# Interface swaps in a minibinder against a Variovorax Lcl domain protein

The target is the Lcl C-terminal domain-containing protein from Variovorax.

Target sequence: MTDPTTGLRWLRCAVGQTWKDERCVGNAEALGLMDAQARVQALNAQGHEGIDQWRLPTITELAALRRCDHGLVEESFTLALGAEQAPVTLPRWCAGETRIPTIDTARFPDTPAVKFWSGSGSEAEQHFYAVNFGNAWIGLNEDAESTYAVRPVADQAR

Starting minibinder: MSAREELIELFRRAKRIIERIERGDDEADHEELRRVKAEIVELAVREGFSPETIMEAYDKAFGNFAGGARFFQYLLKEFRAAAARQ

Structure prediction before any mutation:
């Protein structure tokens, strides 16, 4: 699924689910960060959907998928991305009660209300980030062995 | 045990109750969950925890378990109401 605002191509289902009859059926896999990266490379090796450049989204890209009925709060996290990248500033979570999951379900149906891995951060600095689509919170969890869901993204081929 | 560790443990207890409810809906489990929610709110208000501290504790306890999302949304609503009365 291509997002016309960004030009990014998103996998419509979480890894482990199967697209069938306009739904993502089955359970999303929960993967540690290294296993998530390996699964994305397997998609590339297979040429999944004709694409060989799937990757984990950046924390900014993943956080931009958040959708809250009353918008996001004004307060933000500042997230370090390693010594050679400027930190990013992102709103913390949803402002008020909202439908769950906190994502556009017309575009991403059957998204579990769990944490999804980003590719942002640094193993050397132990900064790993995820987005929880149950409440739009950005997980500041640096434990790469935690098992979270995965939604690959690709730059649109040009 | 610190108050933050107590908060995390109460959320872990809530998670276990929610898992039981998903396996077989029982009014006793719902009643227990309401009591644990009340304990979390009371602890958070007494200790002056920020919403960020509460969310961090929830995140640590619930991780990738989807079944807690509605419980947590209602908990935050109750916390905000209780904190406003202080």
């Amino acid at each position: 699924m291509t997002d016309p605002t960004t030009g990014l191509r998103w996998l419509r289902c979480a890894v482990g689910q199967t697209w069938k009859d306009e739904r993502c059926v089955g359970n999303a896999e929960a993967l540690g960060l290294m296993d998530a990266q390996a699964r994305v490379q397997a998609l590339n090796a297979q040429g999944h959907e004709g694409i060989d450049q799937w990757r984990l989204p950046t924390i900014t890209e993943l956080a931009a998928l958040r959708r809250c009925d009353h918008g996001l709060v004004e307060e933000s996290f500042t997230l370090a991305l390693g010594a050679e990248q400027a930190p990013v500033t992102l709103p913390r979570w949803c402002a008020g009660e909202t439908r769950i999951p906190t994502i556009d379900t017309a575009r991403f149906p059957d998204t579990p209300a769990v944490k999804f891995w980003s590719g942002s951060g640094s193993e050397a600095e132990q900064h790993f980030y995820a987005v929880n689509f149950g409440n739009a919170w950005i997980g500041l969890n640096e434990d790469a062995e935690s098992t979270y869901a995965v939604r690959p993204v690709a730059d649109q081929a040009r | 045990m610190s108050a933050r560790e107590e908060l995390i443990e109460l959320f872990r207890r809530a998670k276990r109750i929610i898992e039981r409810i998903e396996r077989g809906d029982d009014e006793a489990d719902h009643e227990e969950l309401r009591r644990v929610k009340a304990e979390i709110v009371e602890l958070a208000v007494r200790e002056g925890f920020s919403p960020e501290t509460i969310m961090e504790a929830y995140d640590k306890a619930f991780g990738n378990f989807a079944g807690g999302a509605r419980f947590f949304q209602y908990l935050l609503k109750e916390f905000r109401a209780a904190a406003a009365r202080q």

All structures and binding outcomes here are computed predictions, not measurements.

## 1. D59M

D59M is predicted to destabilize the complex severely, so the starting design remains the current lead. D59, on binder helix 3, rests against target K115 and forms a salt bridge with it. With methionine, the binder cannot be placed reliably. Losing the negative charge beside that lysine is a plausible cause.

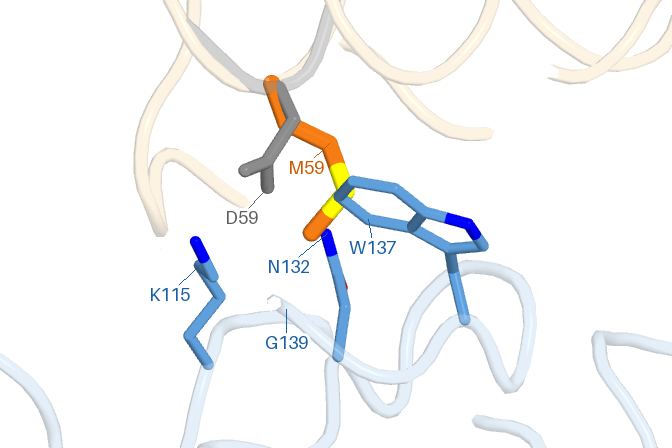
D59M overlaid on the earlier pose, with the old side chain gray, the new one orange, and target K115, N132, W137 and G139 blue. Each close-up shows one of several predicted models, with close polar atoms joined by dashes; the description keeps to bonds found in a majority of the models.

## 2. R70Y

R70Y is predicted to be tolerated, with no real gain, and is not kept. On helix 4, the arginine only grazes target I100, whereas tyrosine lies against it and hydrogen-bonds to its backbone. The contacts do not explain why this closer fit brings no benefit.

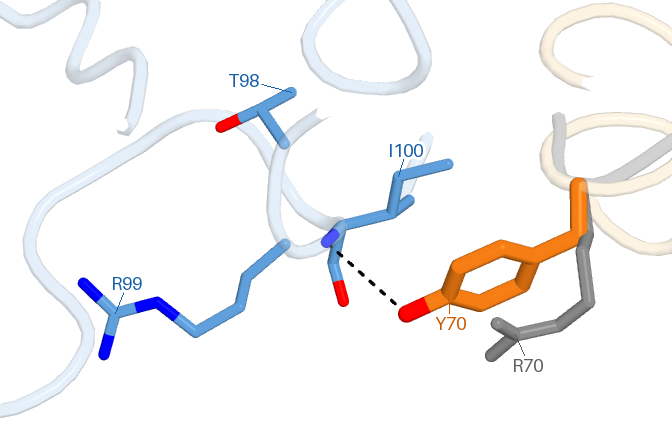
R70Y beside target T98, R99 and I100.

## 3. Y58D+D59R+A66M

The modelled interface deteriorates sharply with Y58D+D59R+A66M. In the current lead, Y58 skims target N135, D59 pairs with target K115, and A66 on helix 4 meets target A113. The candidate has no dependable binding geometry. An arginine facing the lysine could be repelled, though the three swaps cannot be separated.

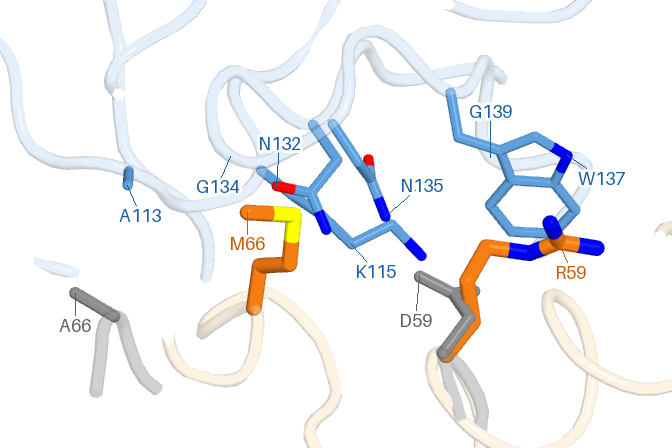
A66M and D59R overlaid on the earlier pose, near target A113, K115, N135 and W137.

## 4. A69I

A69I is computed to be highly unfavorable. The methyl group of A69, on helix 4, fits against target I100 and G134, and with isoleucine the binder's placement becomes uncertain. Glycine lets a neighboring helix come close, so there is probably little room for a branched side chain.

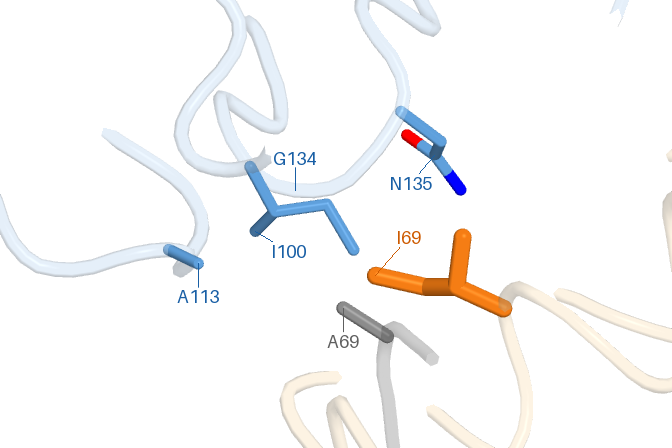
A69I with target I100, A113, G134 and N135.

## 5. E52K+E56G+A69L

Predicted affinity decreases steeply with E52K+E56G+A69L. On helix 3, E52 lies against target F77 and W93 and forms a salt bridge with target R92, while E56 brushes target W137. No reliable arrangement emerges for the candidate. Charge reversal, a helix-loosening glycine and renewed crowding at binder position 69 could each contribute.

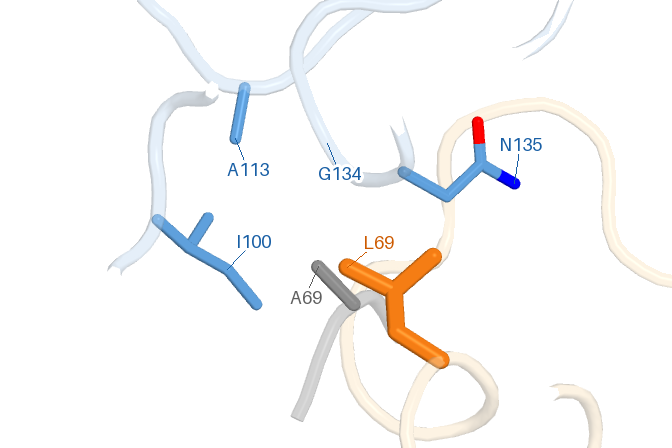
A69L with target I100, A113, G134 and N135.

## 6. E52L+D59N+F65H

E52L+D59N+F65H is predicted to destabilize the complex. L52 keeps contact with target F77 and W93 and reaches W137, but cannot pair with target R92. N59 leaves target K115, instead hydrogen-bonding to target N132 and touching W137. In the binder's loop, H65 loses the faint contact F65 makes with target V114. The new interactions may not repay the loss of the salt bridges.

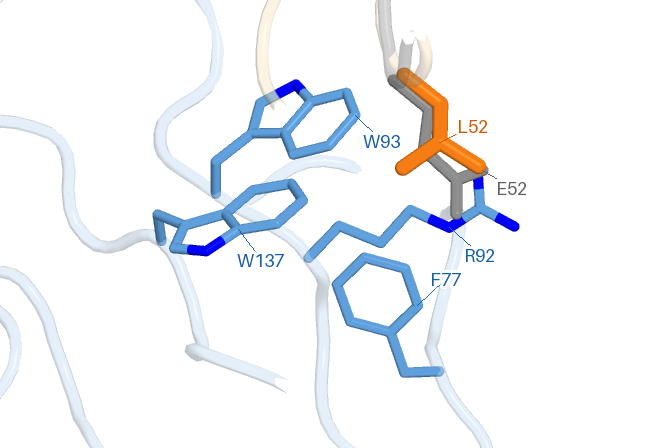
E52L among target F77, R92, W93 and W137.

## 7. M55H

The modelled interface improves with M55H, and this candidate becomes the current lead. On helix 3, methionine contacts target N135 and W137, while histidine contacts target W93 and W137. A flat, compact ring may suit these tryptophans better than a flexible chain does. The gain comes even though binder A66 loses its contact with target A113.

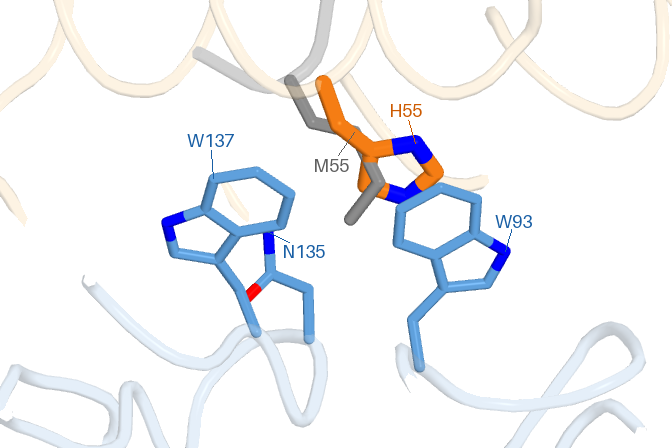
M55H beside target W93, N135 and W137.

## 8. H55Q+E56K+R70E

H55Q+E56K+R70E is predicted to be very damaging. Q55 retains target W137 and hydrogen-bonds to target N135, but gives up W93. K56 loses the contact with target W137 that E56 makes in the current lead, and E70 stays marginal at target I100.

Elsewhere, binder D59 leaves target W137, and binder N64 loses a hydrogen bond to the target K115 backbone. New contacts, from binder P51 to target W137 and binder N64 to target A30, do not compensate. A poorer fit around the tryptophans may contribute, but no swap is isolated.

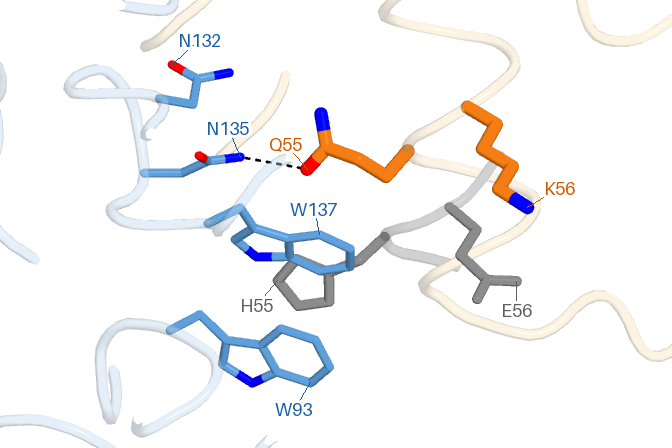
H55Q and E56K with target W93, N132, N135 and W137.

## 9. R16E

Predicted affinity is essentially unchanged by R16E, which is not carried forward. Neither residue at this helix 1 position makes lasting contact with the target, which probably explains why even a charge reversal matters so little.

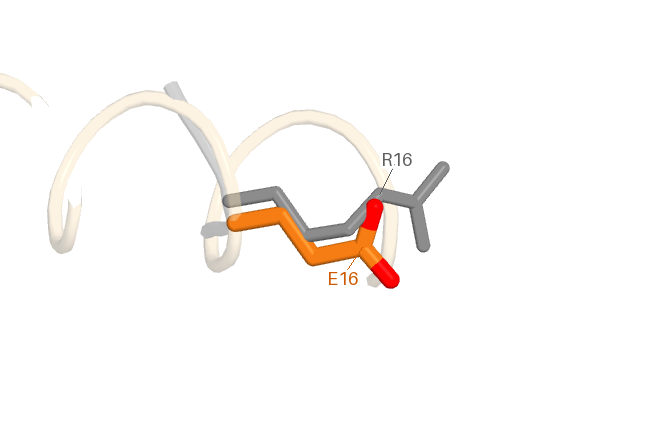
R16E, with no target residue near enough to draw.

## 10. Y58M

Y58M is computed to be strongly unfavorable. Both side chains only skim target N135, but their helix 3 neighbors change: H55 loses target W93, and E56 and D59 lose target W137. Binder A66 regains target A113, which is not enough. The tyrosine may act indirectly, holding the helix in position against the tryptophans.

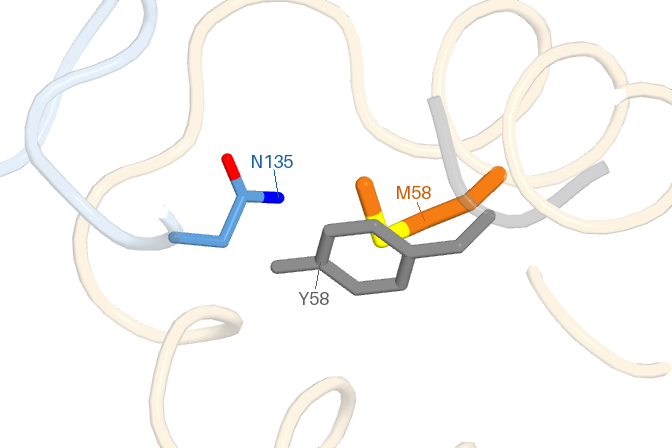
Y58M near target N135.

## 11. E42R+A69S+Y74D

E42R+A69S+Y74D is predicted to stabilize the complex, and all three swaps join M55H in the current lead. Binder positions 42, on helix 2, and 74, on helix 4, have no persistent target contact before or after. S69 stays against target I100 but no longer meets G134, and binder Q73 gains packing against target T98.

Serine appears small enough for a site where isoleucine fares poorly. The contacts do not reveal which swap supplies the gain.

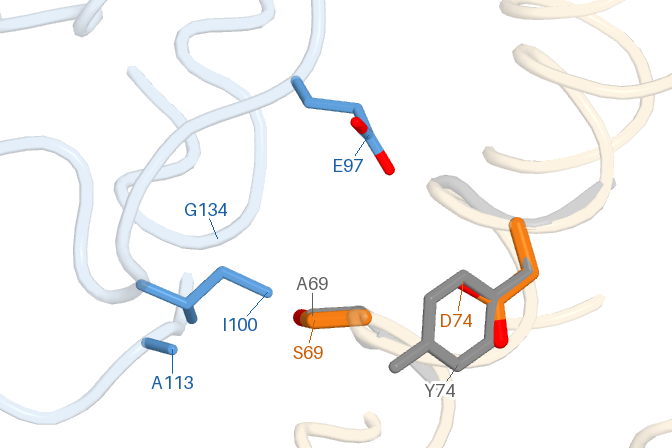
A69S and Y74D with target E97, I100, A113 and G134.

## 12. Q73H

With Q73H, predicted affinity decreases sharply. Q73, on helix 4, lies along target E97 and T98 and hydrogen-bonds to the T98 backbone. The histidine candidate cannot be positioned with confidence. A rigid ring may be unable to reproduce the reach and angle of the glutamine amide.

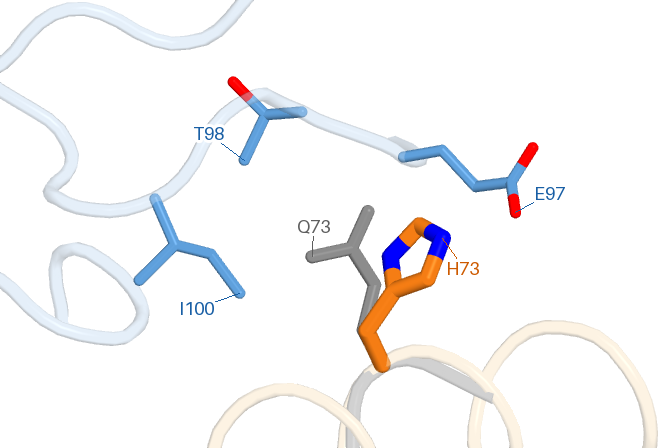
Q73H overlaid on the earlier pose, beside target E97, T98 and I100.

## 13. R70L+F72I+R80Y

The modelled interface deteriorates greatly with R70L+F72I+R80Y, all on helix 4. L70 makes fuller contact with target I100, I72 grazes target N135 as F72 does, and Y80 trades light contact with target G96 and E97 for light contact with W93. Binder Q73 loses its packing against target T98.

These modest changes do not readily explain so large a loss. Removing the F72 ring might disturb the binder's own packing.

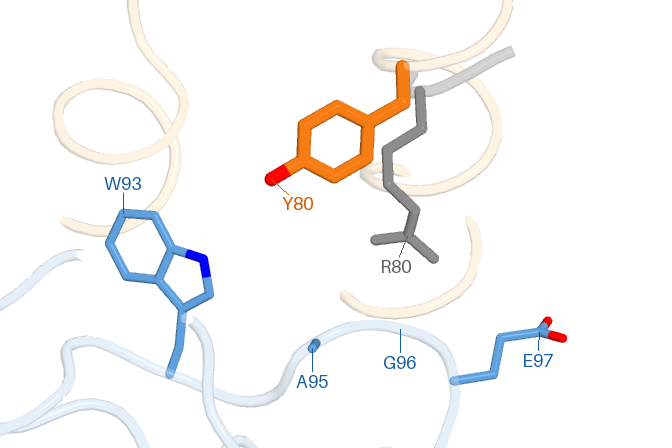
R80Y near target W93, A95, G96 and E97.

## 14. H55I

H55I is predicted to be severely damaging. Histidine contacts target W93 and W137, whereas isoleucine leaves the binding mode unresolved. Since methionine also trails histidine, hydrophobicity alone seems insufficient here, and ring shape or polarity may matter.

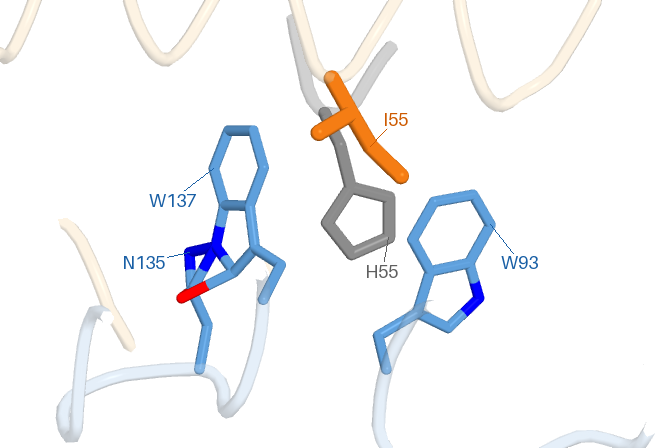
H55I beside target W93, N135 and W137.

## 15. N64M

N64M is predicted to destabilize the complex greatly. From the loop between helices 3 and 4, N64 nestles against target V114 and Y148 and hydrogen-bonds to the backbones of target K115 and T147. Methionine yields no trustworthy placement, probably because its side chain cannot replace those bonds.

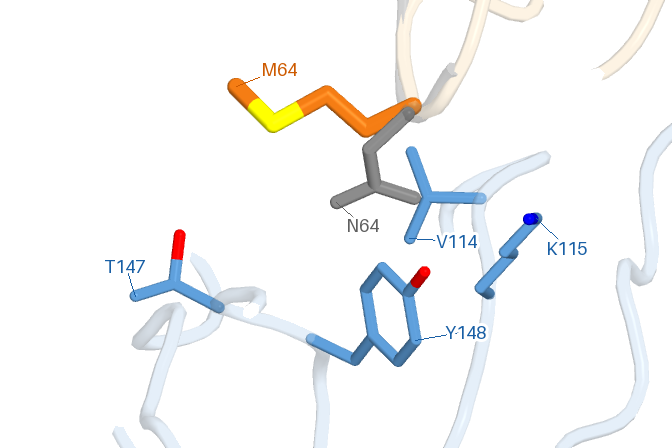
N64M overlaid on the earlier pose, with target V114, K115, T147 and Y148.

## 16. E52F+H55R+S69A

E52F+H55R+S69A is computed to be very unfavorable. F52 spreads across target F77, W93, W137 and L140 but forfeits the salt bridge to target R92. R55 still touches both tryptophans, and A69 recovers target G134. Binder A66 regains target A113, while binder Q73 loses packing against target T98.

Broader contact does not ensure a better prediction. The missing salt bridge alone need not be the cause, since this candidate also undoes two retained swaps and adds bulk around the tryptophans.

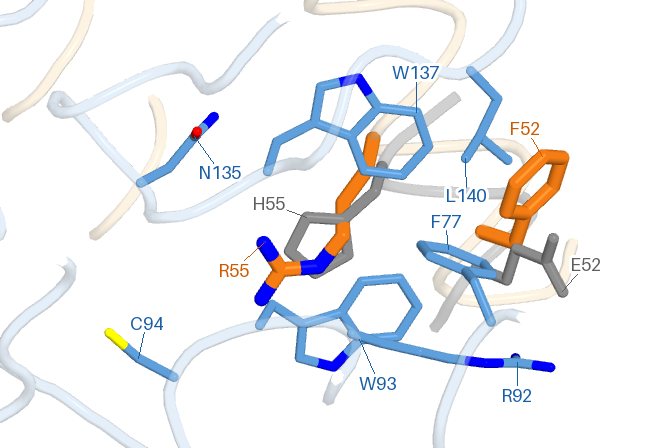
E52F and H55R among target F77, R92, W93, W137 and L140.

## 17. E52Q+E56I+K77M

E52Q+E56I+K77M is predicted to be tolerated without clear benefit, so the current lead stands. Q52 replaces the salt bridge to target R92 with a hydrogen bond, keeping target W93 but losing F77. I56 preserves contact with target W137. On helix 4, M77 still touches target E97, while binder R70 takes over the salt bridge from K77. These substitute interactions may explain the even outcome.

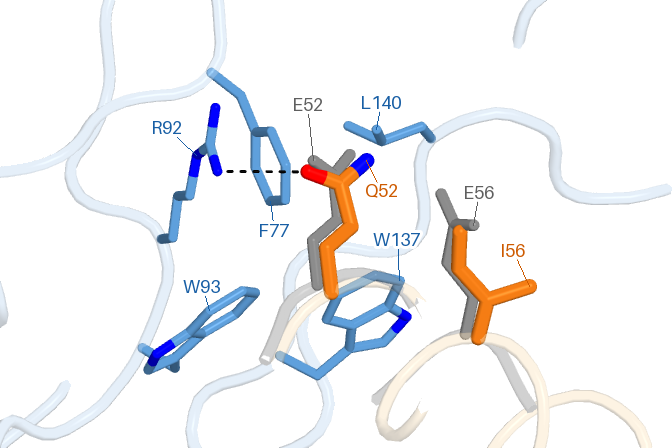
E52Q and E56I with target F77, R92, W93, W137 and L140.

## 18. I18V+N64P+S69A

Predicted affinity decreases heavily with I18V+N64P+S69A. Binder position 18, on helix 1, has no stable target contact either way. P64 loses the asparagine's backbone hydrogen bonds and only brushes target A30, V114 and T147. A69 regains target G134, and binder D59 and Q73 gain packing against target K115 and I100, respectively. However, binder E52 loses target R92 and W93, and binder E56 loses target W137.

Given the N64M result, losing the loop's anchor is a likely contributor, though it is not isolated here.

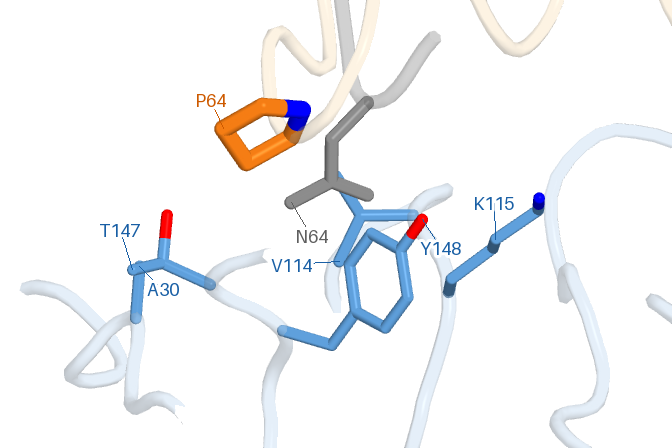
N64P near target A30, V114, K115, T147 and Y148.

## The resulting design

The best design is candidate 11, which carries E42R+M55H+A69S+Y74D relative to the start. Its modelled interface is greatly improved over the starting one and is predicted with confidence.

Final sequence: MSAREELIELFRRAKRIIERIERGDDEADHEELRRVKAEIVRLAVREGFSPETIHEAYDKAFGNFAGGSRFFQDLLKEFRAAAARQ

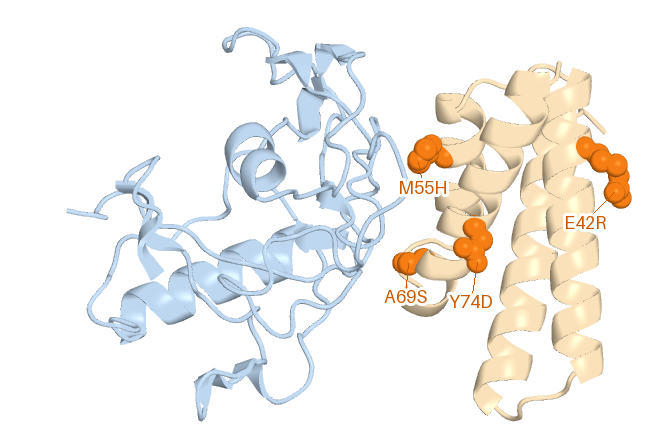
The whole final complex, with the target pale blue, the binder pale orange, and the side chains changed by E42R+M55H+A69S+Y74D as orange spheres.

## What this target wants from a binder

On binder helix 3, the predictions favor covering target W93 and W137 with P51, E52, H55, E56 and D59. Histidine is the best residue tried at 55, where it meets both tryptophans. Position 52 appears to suit a polar partner for target R92, either glutamate or, in one combination, glutamine. That combination also accepts isoleucine at 56. Aspartate is favored at 59, where it pairs with target K115 despite the nearby negative charge of target E142. Binder Y58 is worth keeping even though it hardly touches the target.

In the binder's loop and helix 4, the predictions favor amides that hydrogen-bond to the target backbone: N64 to target K115 and T147, and Q73 to target T98. Binder position 69 does best small, as serine or alanine against target I100. Target E97 has a positive partner in K77, a role that binder R70 appears able to fill.

The predictions argue against bulky side chains at binder position 69, aliphatic ones at 55, methionine at 58 or 59, and replacing the amides at 64 and 73. Charge reversals at 52, 56 and 59 also look risky, although they appear only alongside other swaps. Extra hydrophobic contact is no assurance of a predicted gain, especially where it displaces a polar interaction.